A tryptophan on the target sits among a cluster of antibody methionines, marking one end of the site in this design. The target is the first OB fold domain of a Brassica protein annotated as replication protein A 70 kDa DNA-binding subunit B/D, and the binder is an antibody Fv. Every structure and binding verdict here comes from computer prediction, not measurement.

Target sequence: MAISRVFFSDLKTGKCSSVVEARLLRYWEARNVKRGWELMWVDMLLVDVNATMMQATISAHRVPRYQERLTAGAMYSMADFDVARCAQNFRLCDSSLMIRFNESTSFDEIDDRSLRCLRKHSGSVTSRS

Starting design: VH: EVKLQESGPSLVKPSQTLSLTCSVTGDSITRGYWSWIRQFPGNRLEYMGFVYYGGFTEYNPSLKSRISITRDTSKNQYYLDLNSVTTEDTAVYYCANEKLEYWGQGTTVTVSS VL: DIELTQSPATLSVTPGNSVSISCRASQSITLGSGMPMLFWYQQKSHESPRLLIKYAMMLESGIPSRFSGSGSGTDFTLSINSVETEDLAVYFCQQGLGILYTFGGGTKLEIK

Predicted starting complex, target first:
Amino acid sequence: MAISRVFFSDLKTGKCSSVVEARLLRYWEARNVKRGWELMWVDMLLVDVNATMMQATISAHRVPRYQERLTAGAMYSMADFDVARCAQNFRLCDSSLMIRFNESTSFDEIDDRSLRCLRKHSGSVTSRS
Amino acid sequence: EVKLQESGPSLVKPSQTLSLTCSVTGDSITRGYWSWIRQFPGNRLEYMGFVYYGGFTEYNPSLKSRISITRDTSKNQYYLDLNSVTTEDTAVYYCANEKLEYWGQGTTVTVSS
Amino acid sequence: DIELTQSPATLSVTPGNSVSISCRASQSITLGSGMPMLFWYQQKSHESPRLLIKYAMMLESGIPSRFSGSGSGTDFTLSINSVETEDLAVYFCQQGLGILYTFGGGTKLEIK
Repeated sequence: MAISRVFFSDLKTGKCSSVVEARLLRYWEARNVKRGWELMWVDMLLVDVNATMMQATISAHRVPRYQERLTAGAMYSMADFDVARCAQNFRLCDSSLMIRFNESTSFDEIDDRSLRCLRKHSGSVTSRS
Repeated sequence: EVKLQESGPSLVKPSQTLSLTCSVTGDSITRGYWSWIRQFPGNRLEYMGFVYYGGFTEYNPSLKSRISITRDTSKNQYYLDLNSVTTEDTAVYYCANEKLEYWGQGTTVTVSS
Repeated sequence: DIELTQSPATLSVTPGNSVSISCRASQSITLGSGMPMLFWYQQKSHESPRLLIKYAMMLESGIPSRFSGSGSGTDFTLSINSVETEDLAVYFCQQGLGILYTFGGGTKLEIK
């Protein structure tokens, strides 16, 4: 059976087992300046195919599982994550929700051939022929 | 060590297209974003935009009807095309990586009749 | 977009004295984690910009300890203790929070 595909606008608080396809626009390391710049988590900014932004976090102890796969600008298929409310002072975008990676979360780069047909801001198509 | 190097014409006539190449060595452009920045006379820096090797781009709104950033992963190069240039496009053009840690040497482009 | 306003535009200093350069953002560029997305660059004559300080406060490897940065939210400062003659340059702040980066207008440091 096919896994249900949803958009960021469909998300609700709680666990999400549906698949979202999104581009990783940027990510940052959140570090504790008072404790020798100790890594606390990785913050991510994502955009789906409907141009809806969503922020996500990966706690420090989970970062090694994903670190080699984080590529700014790449498209990903993601599933099995937690959705929580985002406090105003932690918001990176307009959404009041955020994604938190958990132990079950999949985050896999998807075929960039489909990405090369999309041009959002310049009006030209990036060729892959 | 990552190195970036701009190349292209130093003189472009008004209404023509400015075309530049950034050659990257010491890293692959198949990862991350790759940027173009320009510096006007008087030192003001302007971030022009970026490309991800899979084709995703974002452009400075002041340029978005005229700018195109593309890449060729087999040559490890990415490109800037700026259409319909005027004398106000005279600047030093830099390529740089996503986090702006590595910059090219810059190339001076003059737009003049 | 996020505008950065640097002041002063020009500083003149005698070697050995200290200086401070201000960068003010039009909106907060500090993440809720406390991580400020502000970066400082040095550009000497005929060179490309060189990264000095990341996240407002983290000195880049190989940069002399006389350089330091501070600030959060919208107000940031680059400080140079005991300025040396090789510090003659233009200094820029840059925000890294927006999807498109922006730069301050620059501060030219002149040596008396």

Numbering runs sequentially along each chain. Heavy and light residues belong to the antibody. Initially, light Met35, Met57 and Met58 surround that tryptophan, target Trp37. Light CDR3 hydrogen-bonds to target Arg26, while heavy-chain aromatics cover target Leu25 and Gly73. Each variant is built on the best design so far, called the template.

The heavy p.Gly55His and light p.Gly32Ser/p.Met35Phe variant is expected to leave the antibody far less able to bind. In the template, Gly55 in heavy CDR2 has no steady partner. In light CDR1, Gly32 makes a backbone hydrogen bond with target Asn89, and Met35 lies against target Arg31 and Trp37. Losing glycines may strain the loops, but the variant cannot be placed reliably and no single change can be blamed.

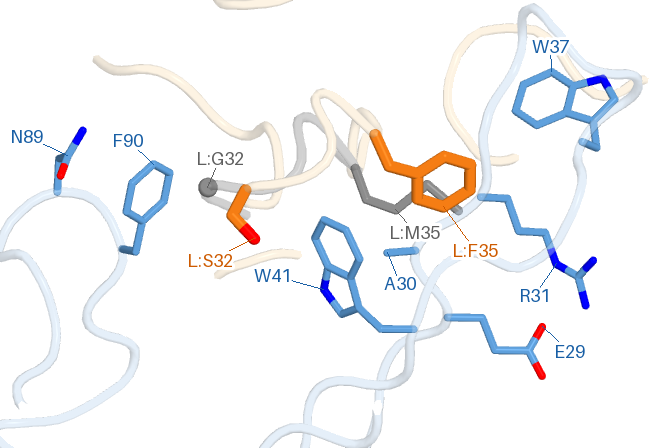
Light p.Gly32Ser/p.Met35Phe near target Arg31, Trp37 and Asn89, with old side chains gray, new ones orange and target residues blue. Here and below, any dashes link polar atoms that lie close in one sampled model; the description keeps to bonds found in a majority of the models.

For light p.Gly34Arg, predicted binding goes down. This CDR1 glycine has no regular contact, and arginine adds length and positive charge. With the docking uncertain, the contacts offer no explanation.

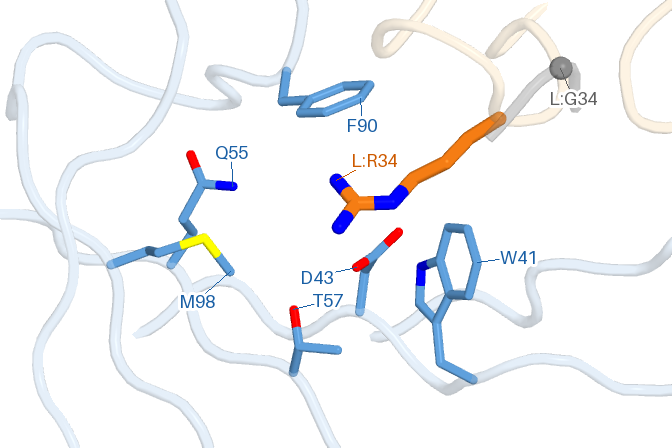
Light p.Gly34Arg near target Trp41, Asp43 and Phe90.

Light p.Ile99Tyr is predicted to reduce affinity relative to the template. In CDR3, Ile99 rests on target Leu25 and hydrogen-bonds to target Arg26 through its backbone. An aromatic ring may fit this spot poorly, though no trustworthy pose emerges to show it.

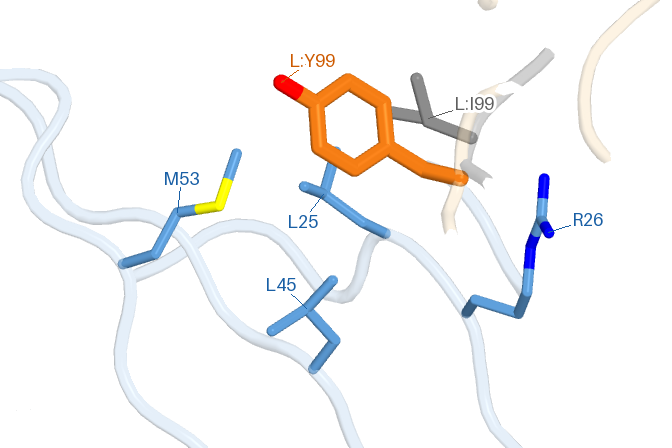
Light p.Ile99Tyr beside target Leu25 and Arg26.

Heavy p.Phe56Trp with light p.Leu97Trp/p.Ile99Asp: a much worse binder, by prediction. Heavy Phe56 in CDR2 covers target Arg23 and Leu25, while light Leu97 in CDR3 only grazes target Arg26, Trp28 and Leu92. The variant adds bulk at both and puts a charge where Ile99 meets target Leu25. Any of these could hurt, and the pose is unresolved.

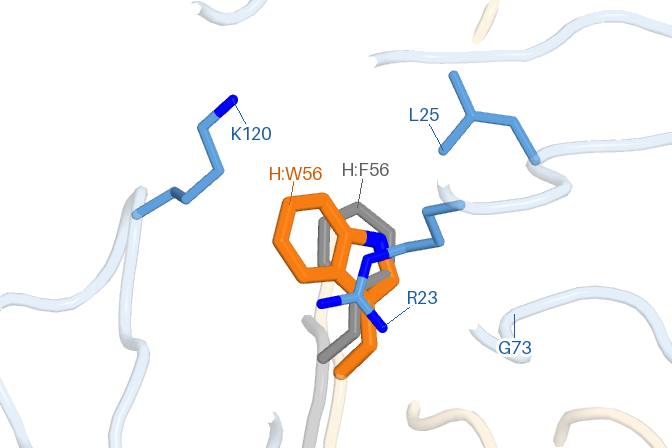
Heavy p.Phe56Trp, overlaid on the earlier pose, near target Arg23 and Leu25.

The heavy p.Phe50Trp variant is predicted to bind better, and it becomes the template. Phe50 in CDR2 has no stable contact, whereas the larger tryptophan just reaches target Leu25. The pose shifts, and light Ile99 loses its backbone bond to target Arg26. So faint a new contact hardly explains the gain, which may come from the reseating.

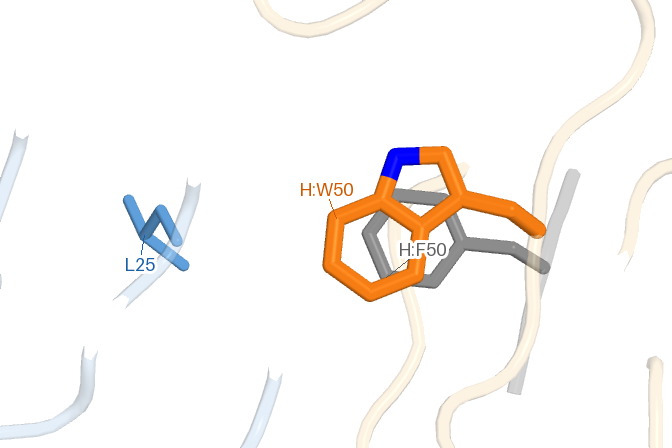
Heavy p.Phe50Trp beside target Leu25.

With heavy p.Tyr52Gln and light p.Leu31Ile/p.Tyr101Arg, computed binding falls sharply. In the template, heavy Tyr52 spreads over target Ala72, Gly73 and Ala74, light Leu31 meets target Trp28, and light Tyr101 lies along target Arg26. Removing both rings and bringing positive charge toward an arginine are plausible costs, but the variant has no dependable pose to check.

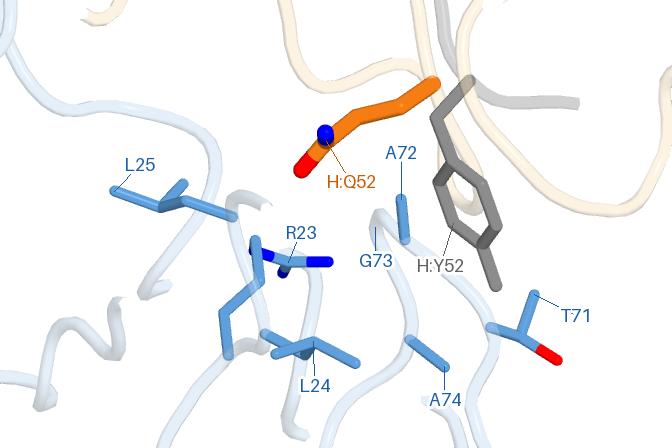
Heavy p.Tyr52Gln near target Ala72, Gly73 and Ala74.

Light p.Met57Val is predicted to weaken binding. Both side chains at this CDR2 position touch target Trp37, so the contacts alone do not account for the drop. A long, flexible methionine may follow the ring more closely than a short, branched valine.

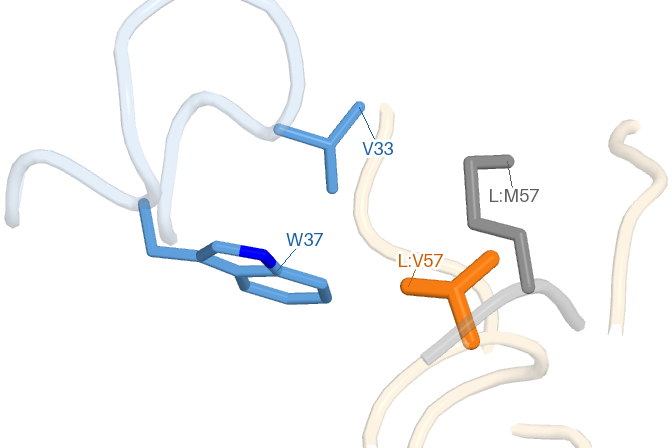
Light p.Met57Val near target Val33 and Trp37.

Light p.Gly34Arg, now alongside heavy Trp50: again a worse predicted binder. The glycine still has no steady partner, and the arginine variant still cannot be docked with confidence.

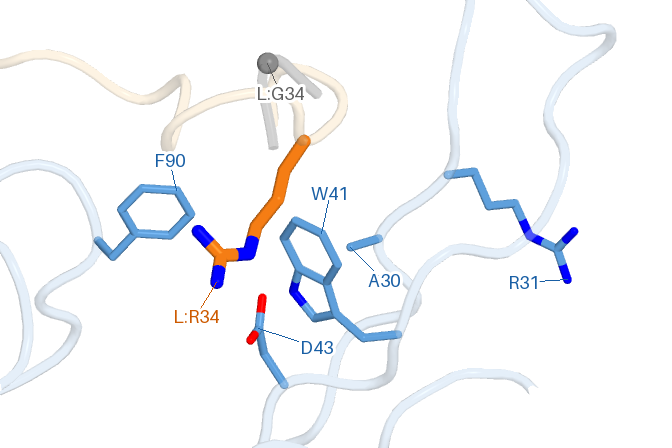
Light p.Gly34Arg, overlaid on the earlier pose, near target Ala30, Trp41 and Asp43.

The heavy p.Gly55Ile variant is expected to be far less able to bind. Gly55 makes no lasting target contact, and the variant's placement is unclear. Glycine allows backbone angles that isoleucine resists, so CDR2 may need it for shape. That would also fit the earlier loss with histidine here.

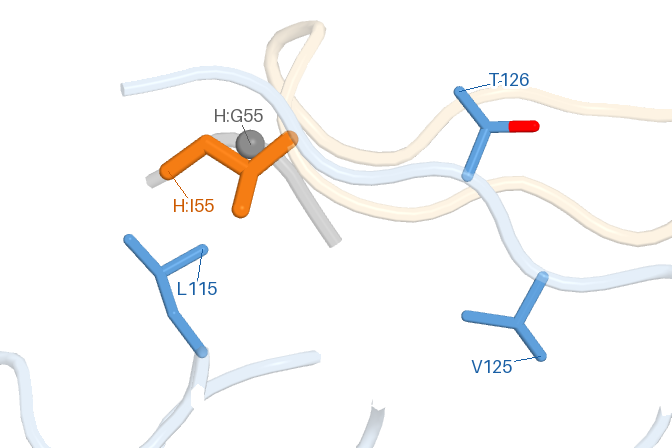
Heavy p.Gly55Ile near target Leu115, Val125 and Thr126.

For heavy p.Phe56Tyr, predicted binding goes up, giving a new template. Tyrosine keeps the packing on target Arg23 and Leu25 but gives up target Arg119 and Val125. As the pose moves, light Ile99 regains target Leu25 and heavy Tyr52 leaves target Ala72. The hydroxyl may suit the polar surroundings of an arginine, although no hydrogen bond from it appears.

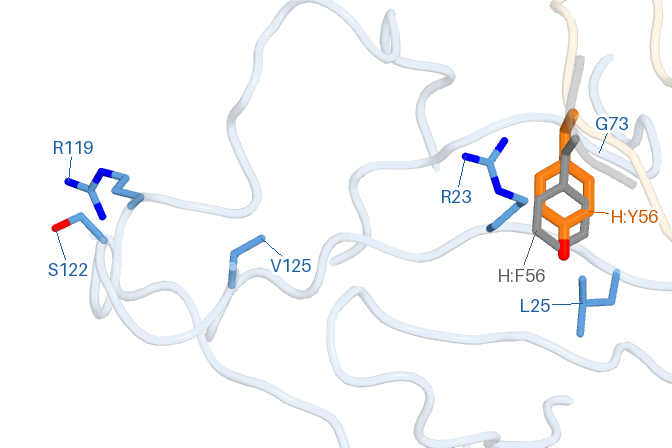
Heavy p.Phe56Tyr among target Arg23, Leu25, Arg119 and Val125.

Light p.Gly34Arg, made on this template, is predicted to reduce affinity. Where glycine has no steady contact, arginine now forms a salt bridge with target Asp43 and lies against target Ala30, Trp41 and Phe90. The pose adjusts, bringing light Leu31 onto target Leu92. These attractive contacts do not explain the loss; perhaps giving up the loop's glycine costs more than they return.

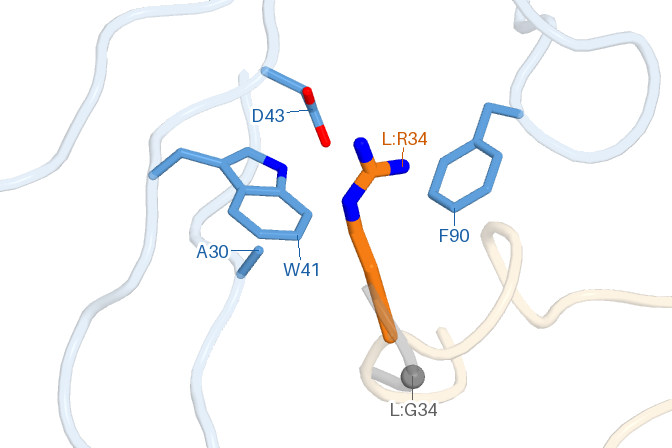
Light p.Gly34Arg among target Ala30, Trp41, Asp43 and Phe90.

Heavy p.Tyr52His/p.Tyr53Leu/p.Tyr56Phe with light p.Gly98Leu: a far worse binder in the model. The template's heavy Tyr52 hydrogen-bonds to target Glu109, heavy Tyr53 brushes that glutamate, and light Gly98 in CDR3 offers its backbone to target Arg26. The variant disturbs all these positions and undoes the favorable Tyr56. No reliable pose results, and the effects cannot be separated.

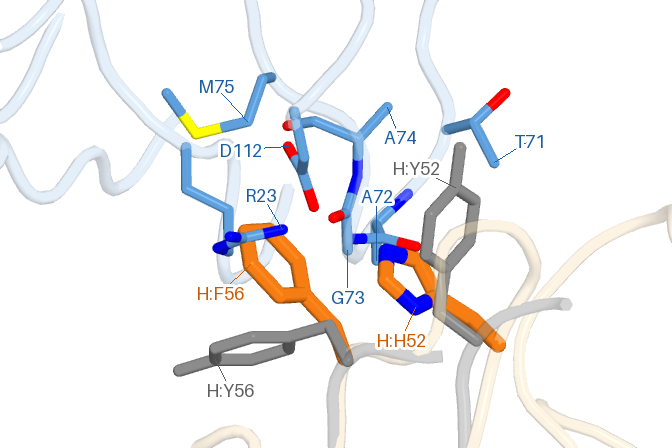
Heavy p.Tyr52His/p.Tyr56Phe, overlaid on the earlier pose, near target Arg23, Gly73 and Ala74.

The heavy p.Tyr53Arg/p.Glu58Ile and light p.Gly34Arg/p.Met35Gln variant is predicted to bind better, and it takes over as template. In heavy CDR2, Arg53 turns a glancing contact with target Glu109 into a salt bridge and touches target Thr71. Ile58, like the glutamate before it, only skims target Leu25. The pose shifts, and heavy Tyr52 gains a hydrogen bond to that leucine's backbone.

In light CDR1, Arg34 again pairs with target Asp43. Gln35 keeps methionine's contact with target Trp37 and adds hydrogen bonds to the backbone of target Glu29 and Arg31, something its amide is well suited to. With all these changes arriving together, none can claim the gain alone.

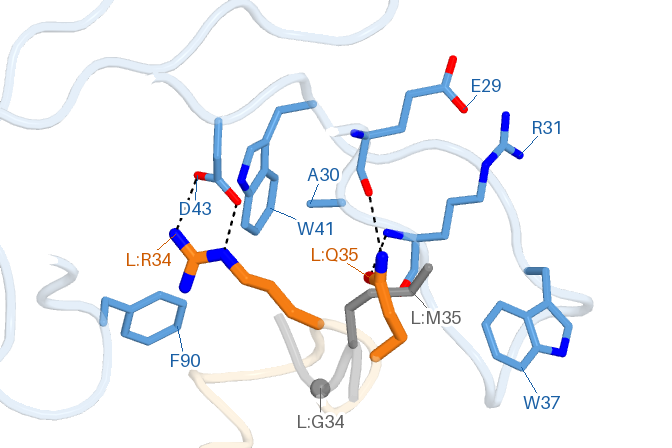
Light p.Gly34Arg/p.Met35Gln near target Glu29, Arg31, Trp37 and Asp43.

With heavy p.Tyr52His/p.Ile58Glu and light p.Arg34Gly/p.Gln35Met, predicted binding stays about level, so the template stands. The salt bridge to target Asp43 and the Gln35 hydrogen bonds disappear, and heavy His52 leaves target Leu25 for a footing on Gly73 and Ala74. In the shifted pose, heavy Glu58 hydrogen-bonds to target His121, while heavy Trp50 and Tyr56 reach target Gly73. These gains may offset the losses. Of the previous variant's changes, only heavy Arg53 survives, hinting that it matters.

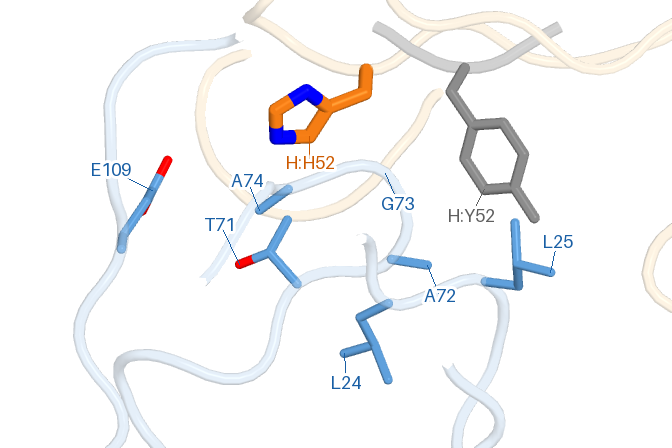
Heavy p.Tyr52His near target Leu25, Gly73 and Ala74.

Heavy p.Tyr52His/p.Arg53Tyr with light p.Gln35Met is predicted to reduce affinity greatly. The pose moves, and heavy Tyr53 merely grazes target Glu109, with no salt bridge. Heavy His52 bonds to the backbone of target Ala72 instead of Leu25, and light Met35 trades the glutamine's hydrogen bonds for contact with target Ala30. His52 and Met35 were both tolerated in the preceding variant, so suspicion falls on losing Arg53. The two variants also differ at heavy 58 and light 34, which leaves room for doubt.

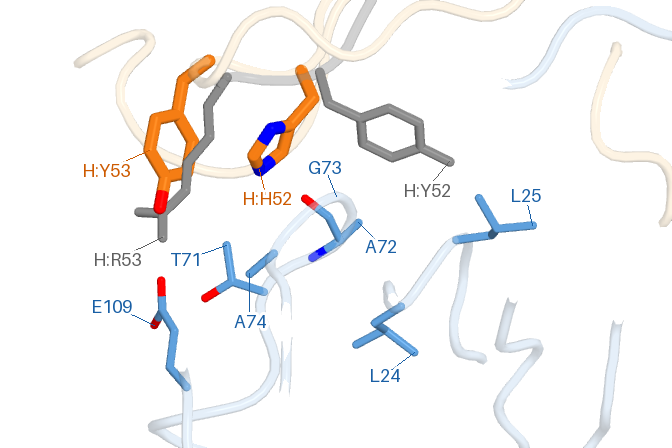
Heavy p.Tyr52His/p.Arg53Tyr near target Thr71, Ala72 and Glu109.

Light p.Tyr55Leu: a worse predicted binder. Leucine still meets target Trp37 from CDR2, but probably offers less surface than a flat ring. Neighboring light Gln35 also loses its backbone-to-backbone bond with target Arg31, while light Arg34 slips off target Ala30 and heavy Arg53 off target Thr71.

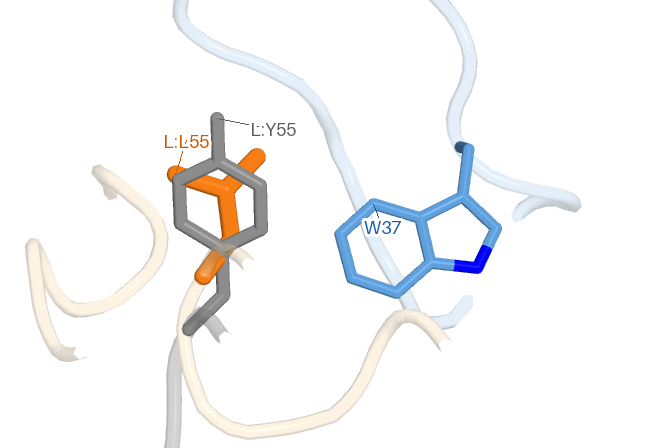
Light p.Tyr55Leu beside target Trp37.

The heavy p.Lys99Glu and light p.Gly96Lys/p.Leu97Ile variant is predicted to bind better, and it becomes the template. In light CDR3, Lys96 makes a backbone hydrogen bond to target Arg26, which the template's glycine only brushes. Ile97 stays loosely beside target Leu92, and light Ile99 picks up target Met53. Heavy position 99, in CDR3, has no steady contact with either charge. A better-seated light loop is a plausible cause, though no change is isolated.

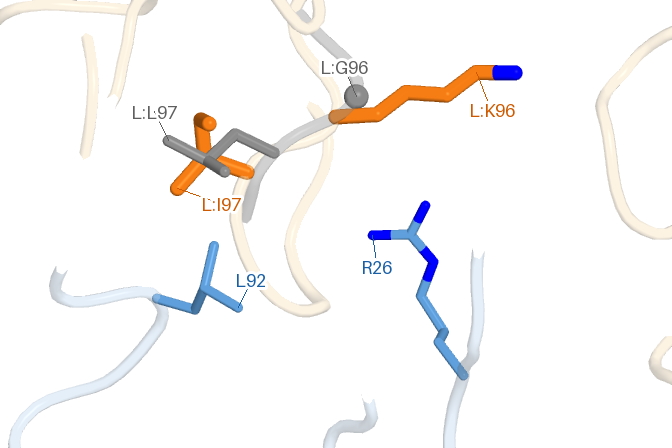
Light p.Gly96Lys/p.Leu97Ile near target Arg26 and Leu92.

This design is the best overall, with a confidently modelled interface and far better predicted binding than the start. It carries heavy p.Phe50Trp/p.Tyr53Arg/p.Phe56Tyr/p.Glu58Ile/p.Lys99Glu and light p.Gly34Arg/p.Met35Gln/p.Gly96Lys/p.Leu97Ile.

Final design: VH: EVKLQESGPSLVKPSQTLSLTCSVTGDSITRGYWSWIRQFPGNRLEYMGWVYRGGYTIYNPSLKSRISITRDTSKNQYYLDLNSVTTEDTAVYYCANEELEYWGQGTTVTVSS VL: DIELTQSPATLSVTPGNSVSISCRASQSITLGSRQPMLFWYQQKSHESPRLLIKYAMMLESGIPSRFSGSGSGTDFTLSINSVETEDLAVYFCQQKIGILYTFGGGTKLEIK

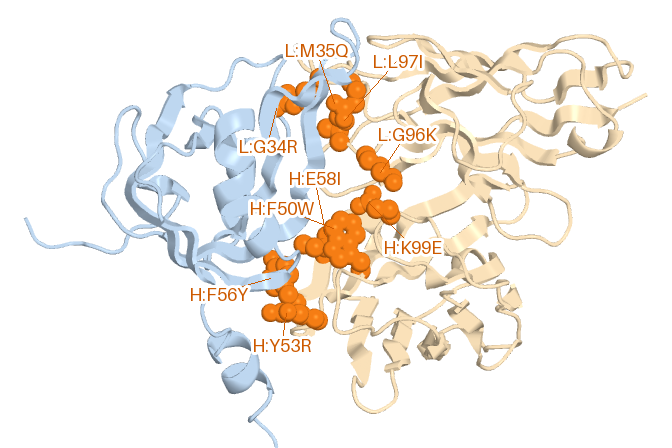
The final complex, with the target pale blue, the binder pale orange and side chains that differ from the start as orange spheres.

The predictions favor aromatic cover around target Arg23, Leu25 and Gly73, with tryptophan at heavy 50, tyrosine at heavy 56 and a ring at heavy 52. They also appear to favor arginine at heavy 53, facing target Glu109. Target Arg26 is held by the light CDR3 backbone and light Tyr101, with light Ile99 supplying a compact hydrophobic side chain for target Leu25 and Met53. Around target Trp37, the preference is for tyrosine at light 55 and methionine at light 57.

Light Arg34 and Gln35 supply a salt bridge and hydrogen bonds in the best design, but they look optional, and Arg34 alone lowers predicted binding each time. The predictions disfavor replacing heavy Gly55, shrinking the light CDR2 side chains against target Trp37, and putting tyrosine, or possibly a charge, at light 99.